The target is UPF0342 protein GM661_14025, from Halanaerobiaceae.

Target sequence: MAVYDLSHRLAKMLKKSDEYKAYLEARKQVMTDEKTKEMLLDFKKEQYKLQAKQFSGQEIDEDDKKRLTNLQEIVNLNNVIKKYMEAEYRVTILLNDVQEILFGDLEIGLPQDEEKHPTD

Starting binder, the first reference: DRERVVERLRRAVNELSIFALKINSADLDPEDREQILRAILRGARRLRREVREELEEVGEDERELRRILGNAELRASMIIRFAERLLREQ

Predicted starting complex, target first:
């Protein structure tokens, strides 16, 4: 059984997961109303920009925090968007768990203190 | 302390990996997408550098910490390649 065959099967099972199906359904519900869609897209764009700043090592300023907080408050009043955010969170947990299974035990690089004694 | 630094780096790499996947599928203007992908690339390179620096300071007898750091280095490198590919395809 080749690694690539199993990888394709895993990808297929991820698409069949309850988490992914629930995420796609919640996304579909958001997309059926243009006002709701625009609200979510505005929120996600700001969230992504702030996350990108943080990952790159930049500080988010107080104006960024206030804008996100205001958008989150509005989002929390919209049940369709709230359900989308909950579904996105759950599928994100699944993806993180899969990454830990795939990569968590891999040892890439030169081994240290295993069955051989390192010279340095 | 060192265990806290290593756990922070591991978590940051995990979170950045998922974020990169979300950006790949996101409905973003091309300019915003490029800006965010370049920030991801900068972040992944910074994290990989920090992981490599930490790996040099961890003792050889701390096998679990070294394994976690080696794994984080691999994953940061994969995020770099992924972001570079997405930027070329844009």
């Amino acid at each position: 059984m080749a690694v690539y065959d199993l990888s394709h099967r895993l990808a297929k099972m991820l698409k069949k997961s309850d988490e992914y199906k629930a995420y796609l359904e919640a996304r579909k519900q958001v997309m059926t109303d243009e006002k709701t869609k625009e609200m979510l897209l505005d929120f996600k764009k700001e969230q992504y920009k702030l996350q990108a700043k943080q990952f790159s090592g930049q500080e988010i300023d107080e104006d960024d925090k206030k804008r996100l907080t205001n958008l989150q408050e509005i989002v929390n009043l919209n049940n369709v968007i709230k359900k989308y955010m909950e579904a996105e969170y759950r599928v994100t947990i699944l993806l993180n768990d899969v990454q830990e299974i795939l990569f968590g035990d891999l040892e890439i690089g030169l081994p240290q203190d295993e069955e051989k004694h390192p010279t340095d | 302390d060192r265990e806290r630094v290593v756990e922070r780096l591991r978590r940051a790499v995990n979170e950045l990996s998922i974020f990169a996947l979300k950006i790949n599928s996101a409905d973003l203007d091309p300019e915003d997408r490029e800006q965010i992908l370049r920030a991801i690339l900068r972040g992944a390179r910074r994290l990989r550098r920090e992981v490599r620096e930490e790996l040099e300071e961890v003792g050889e007898d701390e096998r679990e910490l070294r394994r976690i750091l080696g794994n984080a280095e691999l994953r940061a490198s994969m995020i770099i390649r992924f972001a570079e590919r997405l930027l070329r395809e844009q």

All structures and outcomes here are model predictions, not experimental results.

## Variant 1: G43→V/R63→Y

The binder's G43 grazes target F55 and S56, and its R63 grazes target E114. Predicted binding worsens greatly. V43 packs against target F55, Y63 finds no partner, and binder R10 and N14 lose target E100. A side chain at 43 may force the binder to shift.

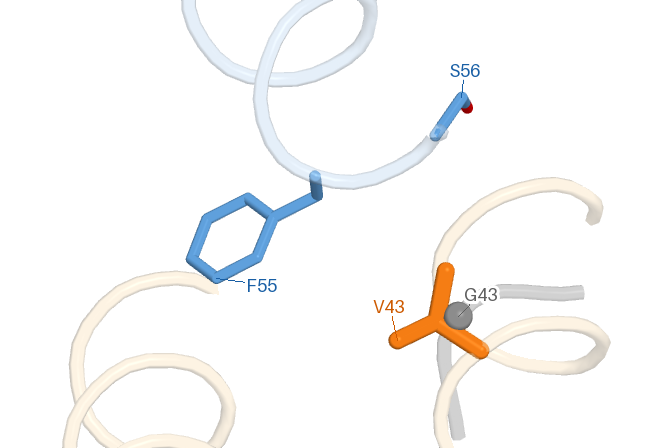
G43→V beside target F55 and S56, with the old side chain gray, the new one orange and target residues blue. Each close-up shows one of several predicted models, with close polar atoms joined by dashes; the description keeps to bonds found in a majority of the models.

## Variant 2: L16→F/R46→D

L16 packs against target F55, and R46 hydrogen-bonds to that residue's backbone. The model rates this variant far below the reference. F16 keeps its contact, but D46 has none. An acid may be unwelcome near the carbonyls ending this target helix.

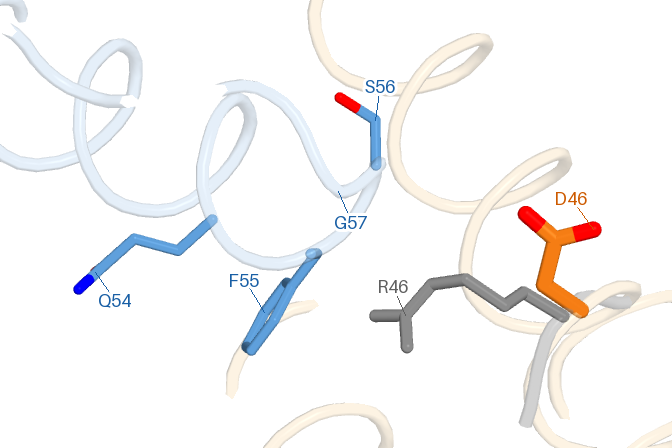
R46→D near target Q54, F55, S56 and G57.

## Variant 3: A39→L/G43→L

A39 rests on target A52, and G43 skims target F55 and S56. According to the model, the pair likely diminishes binding severely. The binder cannot be reliably placed. As in variant 1, crowding at 43 is a plausible cause.

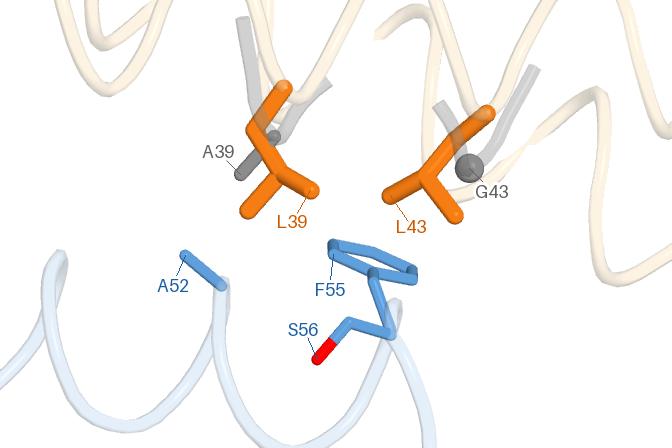
G43→L/A39→L with target A52, F55 and S56.

## Variant 4: I23→T/I36→V

Both isoleucines pack against target Y48, and I36 also meets target A52. The variant is a much weaker predicted binder. V36 keeps both partners, but T23 hardly reaches the ring, and binder R10 and N14 lose target E100. Thinner hydrophobic cover on the tyrosine may be responsible.

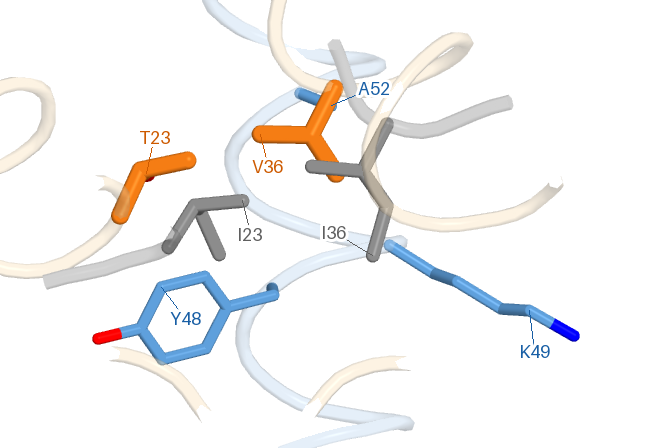
I36→V/I23→T with target Y48, K49 and A52.

## Variant 5: K22→R/I23→E/E60→P

K22 contacts target E88 and hydrogen-bonds to target T92, I23 sits on target Y48, and E60 brushes target Q112 and D113. With these replacements, the binder is expected to fall far short of the reference. P60 meets target Q112, but R22 loses its partners and E23 scarcely touches the tyrosine. Polarity at 23 is again a suspect.

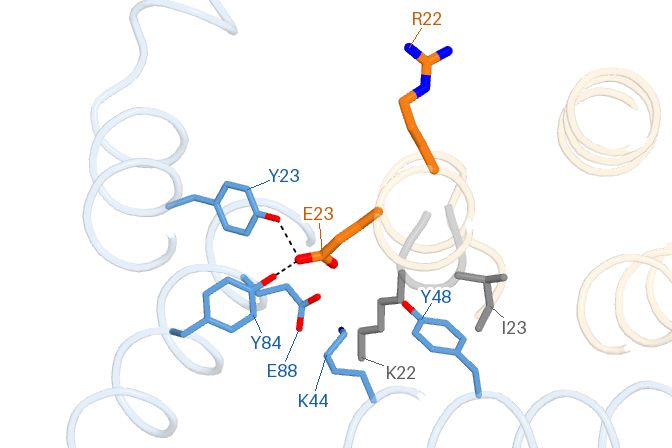
K22→R/I23→E near target K44, Y48 and E88, with the old binder laid onto the new pose.

## Variant 6: I18→D/D32→E

I18 packs against target L95, and D32 forms a salt bridge with target K49. The pair confers diminished predicted binding. E32 bridges target K45 and K49, while D18 takes over from binder K22 in hydrogen-bonding to target T92. Trading hydrophobic packing for an acid at 18 probably outweighs the extra bridge.

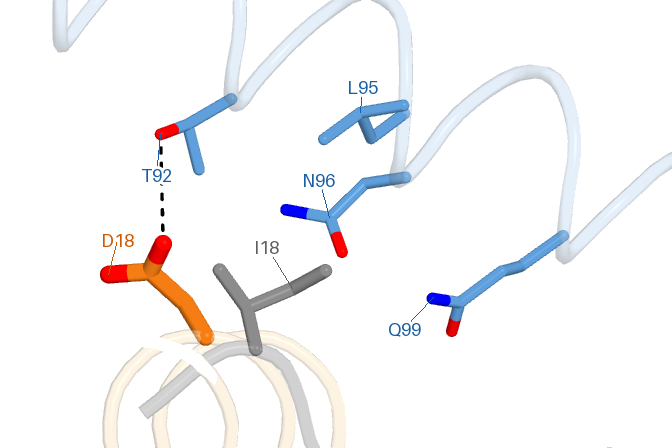
I18→D with target T92, L95, N96 and Q99.

## Variant 7: R10→D/L28→N/R63→K

R10 pairs with target E100, L28 lies on target K45 and Y48, and R63 grazes target E114. Computed binding worsens. D10 puts like charges together, binder R75 also loses target E100, N28 makes little contact and K63 no steady one. Repulsion and lost packing could both contribute.

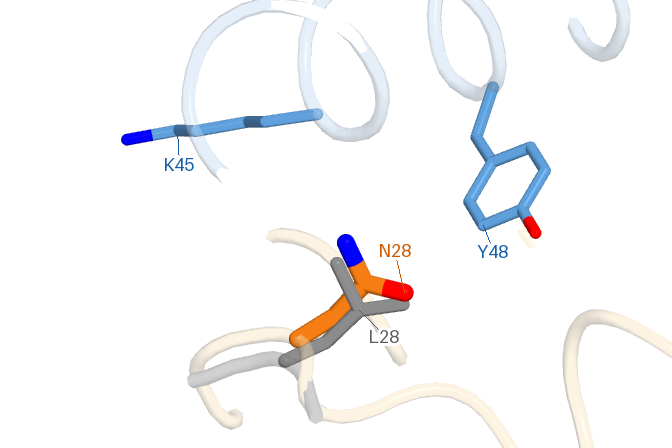
L28→N with target K45 and Y48.

## Variant 8: K22→Y/D27→Y/A39→F/R42→V

K22 contacts target E88 and T92, and A39 target A52, while D27 and R42 brush target L41 and S56 respectively. The model rates the variant about equal to the reference, which stays. Y22 keeps the hydrogen bond and adds target Y48, Y27 and V42 pack more closely, and F39 extends to target K53, S56 and Q58. Bulk evidently fits here, but the contacts do not explain why it brings no gain.

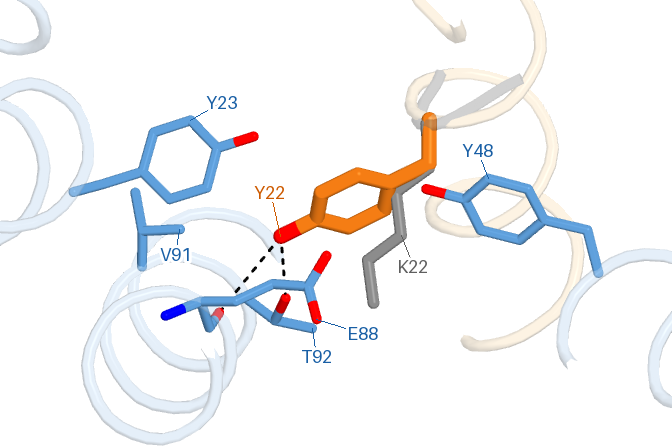
K22→Y with target Y48, E88, V91 and T92.

## Variant 9: E15→N/I18→V/F19→Y/R63→Y

E15 touches target F55, I18 target L95, and R63, faintly, target E114. F19 nestles among target Y48, Q51, A52 and F55. The model suggests these replacements weaken binding. Y19 adds hydrogen bonds to the target backbone, but N15 loosens, V18 moves to target N96 and Y63 is unengaged. Reduced packing along the binder's first helix may contribute.

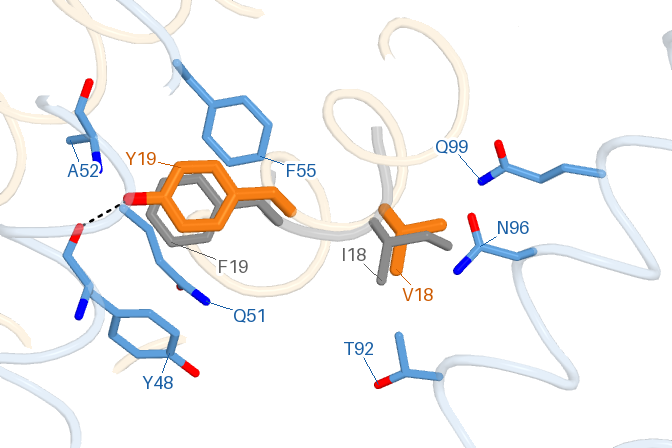
F19→Y/I18→V with target Y48, Q51, A52, F55 and N96.

## Variant 10: S17→I/L28→A/R67→L/N71→Y

S17 hydrogen-bonds to target Q99, L28 packs on target K45 and Y48, R67 engages target G104 and D105, and N71 target F103. This is a far weaker predicted binder, with no dependable placement. Four contact points change together, so the cause cannot be isolated.

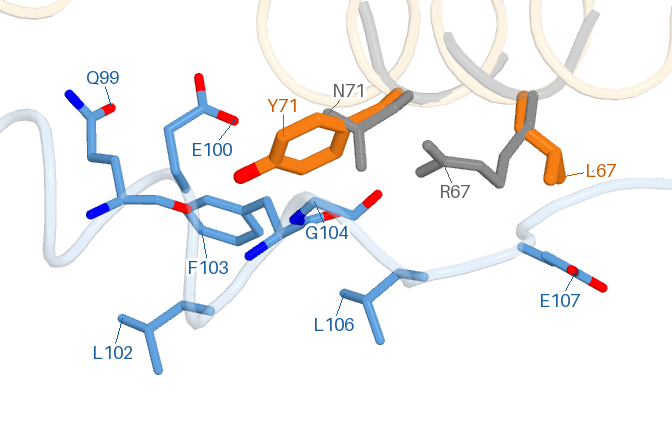
N71→Y/R67→L near target F103 and G104, with the variant laid onto the reference pose.

## Variant 11: A39→G/E60→R

A39 rests on target A52, and E60 skims target Q112 and D113. With this pair, the binder is expected to outbind the reference, and it becomes the new reference. G39 makes only slight contact and R60 no steady one, but binder K22 gains a salt bridge to target E88, and binder D32 and I36 pack on target K49. Glycine may let the helix settle differently, or removing an acid near the target's acidic tail may help.

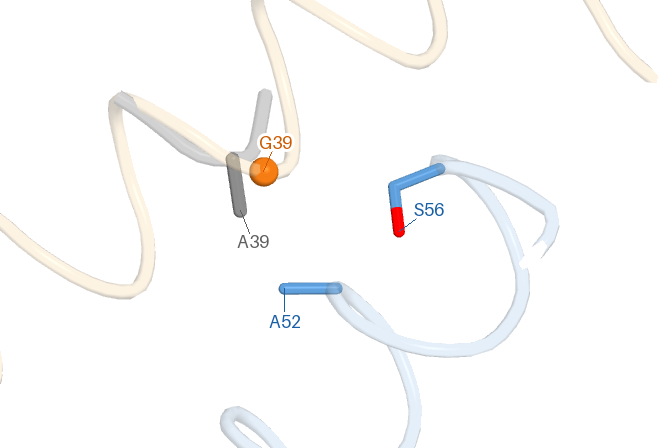
A39→G with target A52 and S56.

## Variant 12: E15→L/L16→M

Both original residues pack against target F55. The replacements confer weaker modelled binding. L15 and M16 still touch that ring, so the contacts leave the decline unexplained.

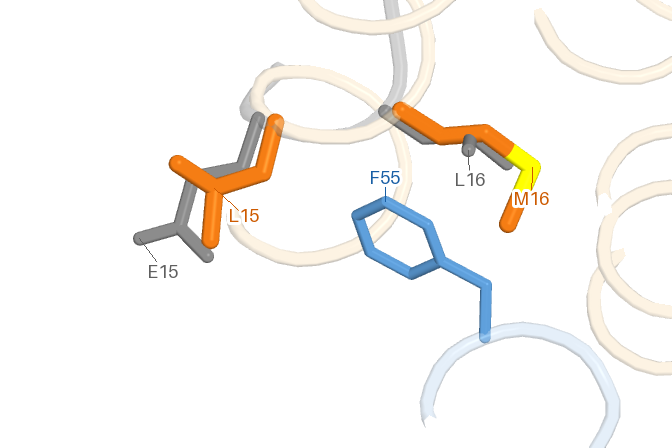
E15→L/L16→M with target F55.

## Variant 13: R42→H/G43→I/R52→M/E56→M

R42 packs on target S56 and G43 grazes target F55 and S56, while R52 and E56 have no steady partners. Predicted binding drops sharply, and the binder's position becomes uncertain. Another bulky residue at 43 strengthens the case for crowding, without isolating it.

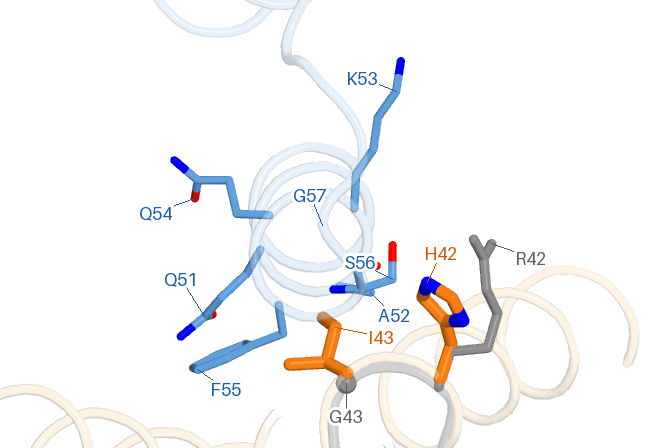
G43→I/R42→H near target F55 and S56, with the variant laid onto the reference pose.

## Variant 14: F19→H/I36→A

F19 contacts target Y48, Q51, A52 and F55, and I36 target Y48, K49 and A52. The model puts the variant far below the reference. H19 hydrogen-bonds to target Q51, but neither new residue covers target A52, and binder K22 and D32 lose their salt bridges. A polar bond seems a poor exchange for hydrophobic packing here.

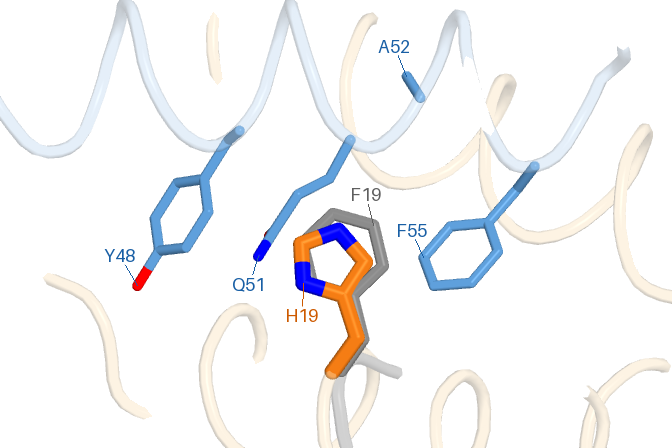
F19→H with target Y48, Q51, A52 and F55.

## Variant 15: F19→Y/D27→Q

F19 fills the patch between target Y48 and F55, and D27 brushes target L41. By the model's account, binding likely suffers greatly. Q27 remains peripheral, while Y19 keeps its packing and hydrogen-bonds to the backbone of target Y48 and A52. With variant 9, this suggests the hydroxyl is costly, perhaps because those helical backbone groups are already satisfied.

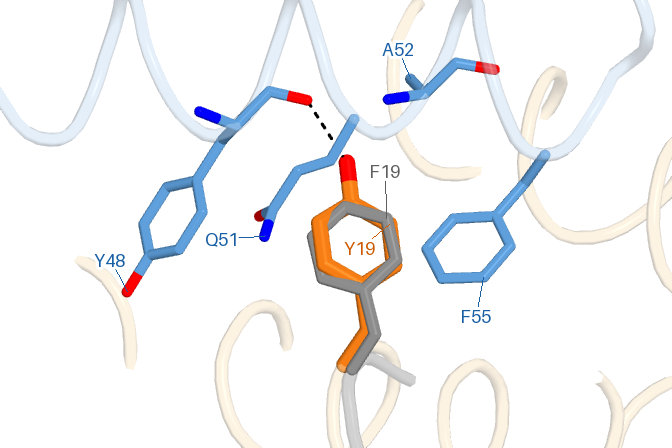
F19→Y with target Y48, Q51, A52 and F55.

## Variant 16: Q35→E/R46→K/N71→V

Q35 grazes target K49. R46 and N71 hydrogen-bond to the backbone of target F55 and F103, and touch target G57 and G104, respectively. The variant is a stronger predicted binder and becomes the reference. Both hydrogen bonds go, but V71 packs on target F103 and L106, E35 meets target K49, and K46 stays positive while making little contact. Better hydrophobic and charge matching may share the credit.

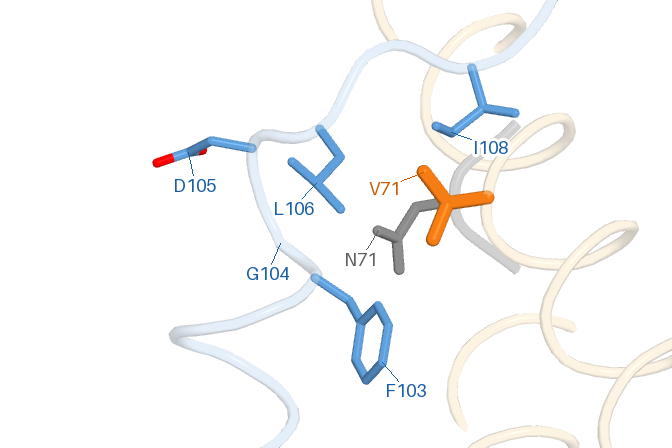
N71→V with target F103, G104, D105, L106 and I108.

## Variant 17: F19→L/I23→V

F19 spans target Y48, Q51, A52 and F55, and I23 lies on target Y48. With both replaced, the binder is expected to track the reference closely, and the reference stays. L19 loses only target A52, and V23 keeps the tyrosine. Nonpolar character apparently matters more than exact size at these positions.

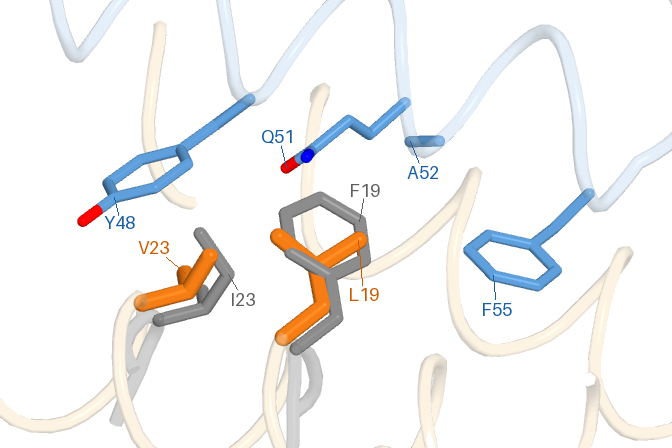
F19→L/I23→V with target Y48, Q51, A52 and F55.

## Variant 18: V5→T/I23→V/D27→E/L74→V

V5 has no steady partner, while I23, D27 and L74 pack on target Y48, L41 and I108 respectively. The set confers improved predicted binding and is carried forward. T5 stays uninvolved, the other three keep their partners, and the longer E27 reaches target K37. That salt bridge is a plausible contributor, though untested alone.

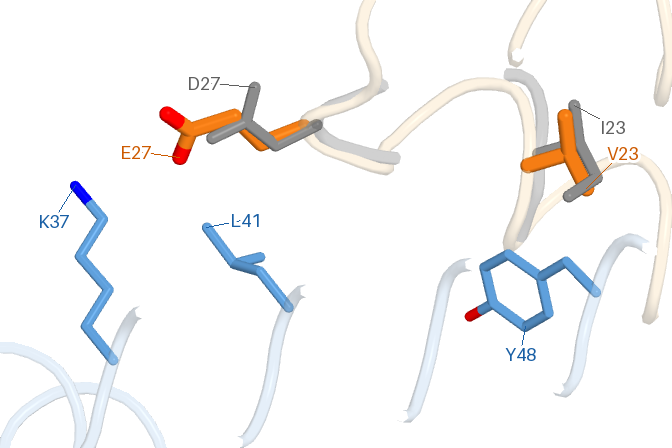
D27→E/I23→V with target K37, L41 and Y48.

## What the predictions favor

Variant 18, which also carries the replacements of variants 11 and 16, is the best design. Its interface is confidently modelled and its predicted binding far exceeds the starting binder's.

Final sequence: DRERTVERLRRAVNELSIFALKVNSAELDPEDREEILRGILRGARKLRREVREELEEVGRDERELRRILGVAEVRASMIIRFAERLLREQ

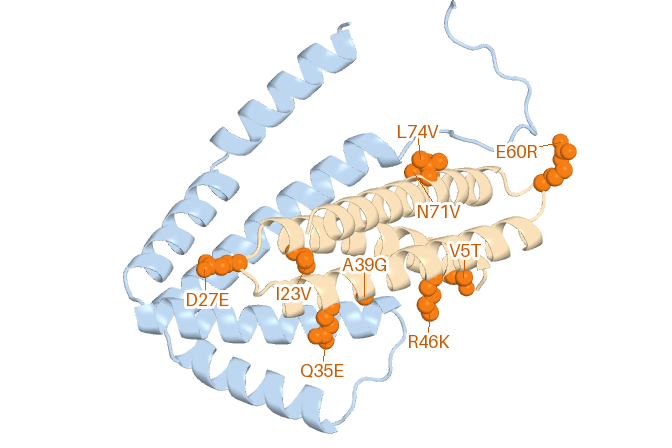
The final complex, with the target pale blue, the binder pale orange and side chains that differ from the start as orange spheres.

The predictions favor nonpolar cover over target Y48, A52 and F55: phenylalanine or leucine at binder 19, isoleucine or valine at 23, and the original L16 and I36. Binder I18 packs around target L95, and valines at 71 and 74 meet target L106 and I108.

Around these patches, the favored design matches charges. Binder E27, D32 and E35 face target K37 and K49, and binder R10 pairs with target E100. Binder S17 and R75 hydrogen-bond to target Q99, K22 to target T92, and R67 to the target backbone at G104 and L106.

Although no replacement is tested alone, the predictions argue for keeping glycine at binder 43, and against polar groups at 19 or 23, a smaller residue at 28 or 36, and acids at 10, 18 or 46.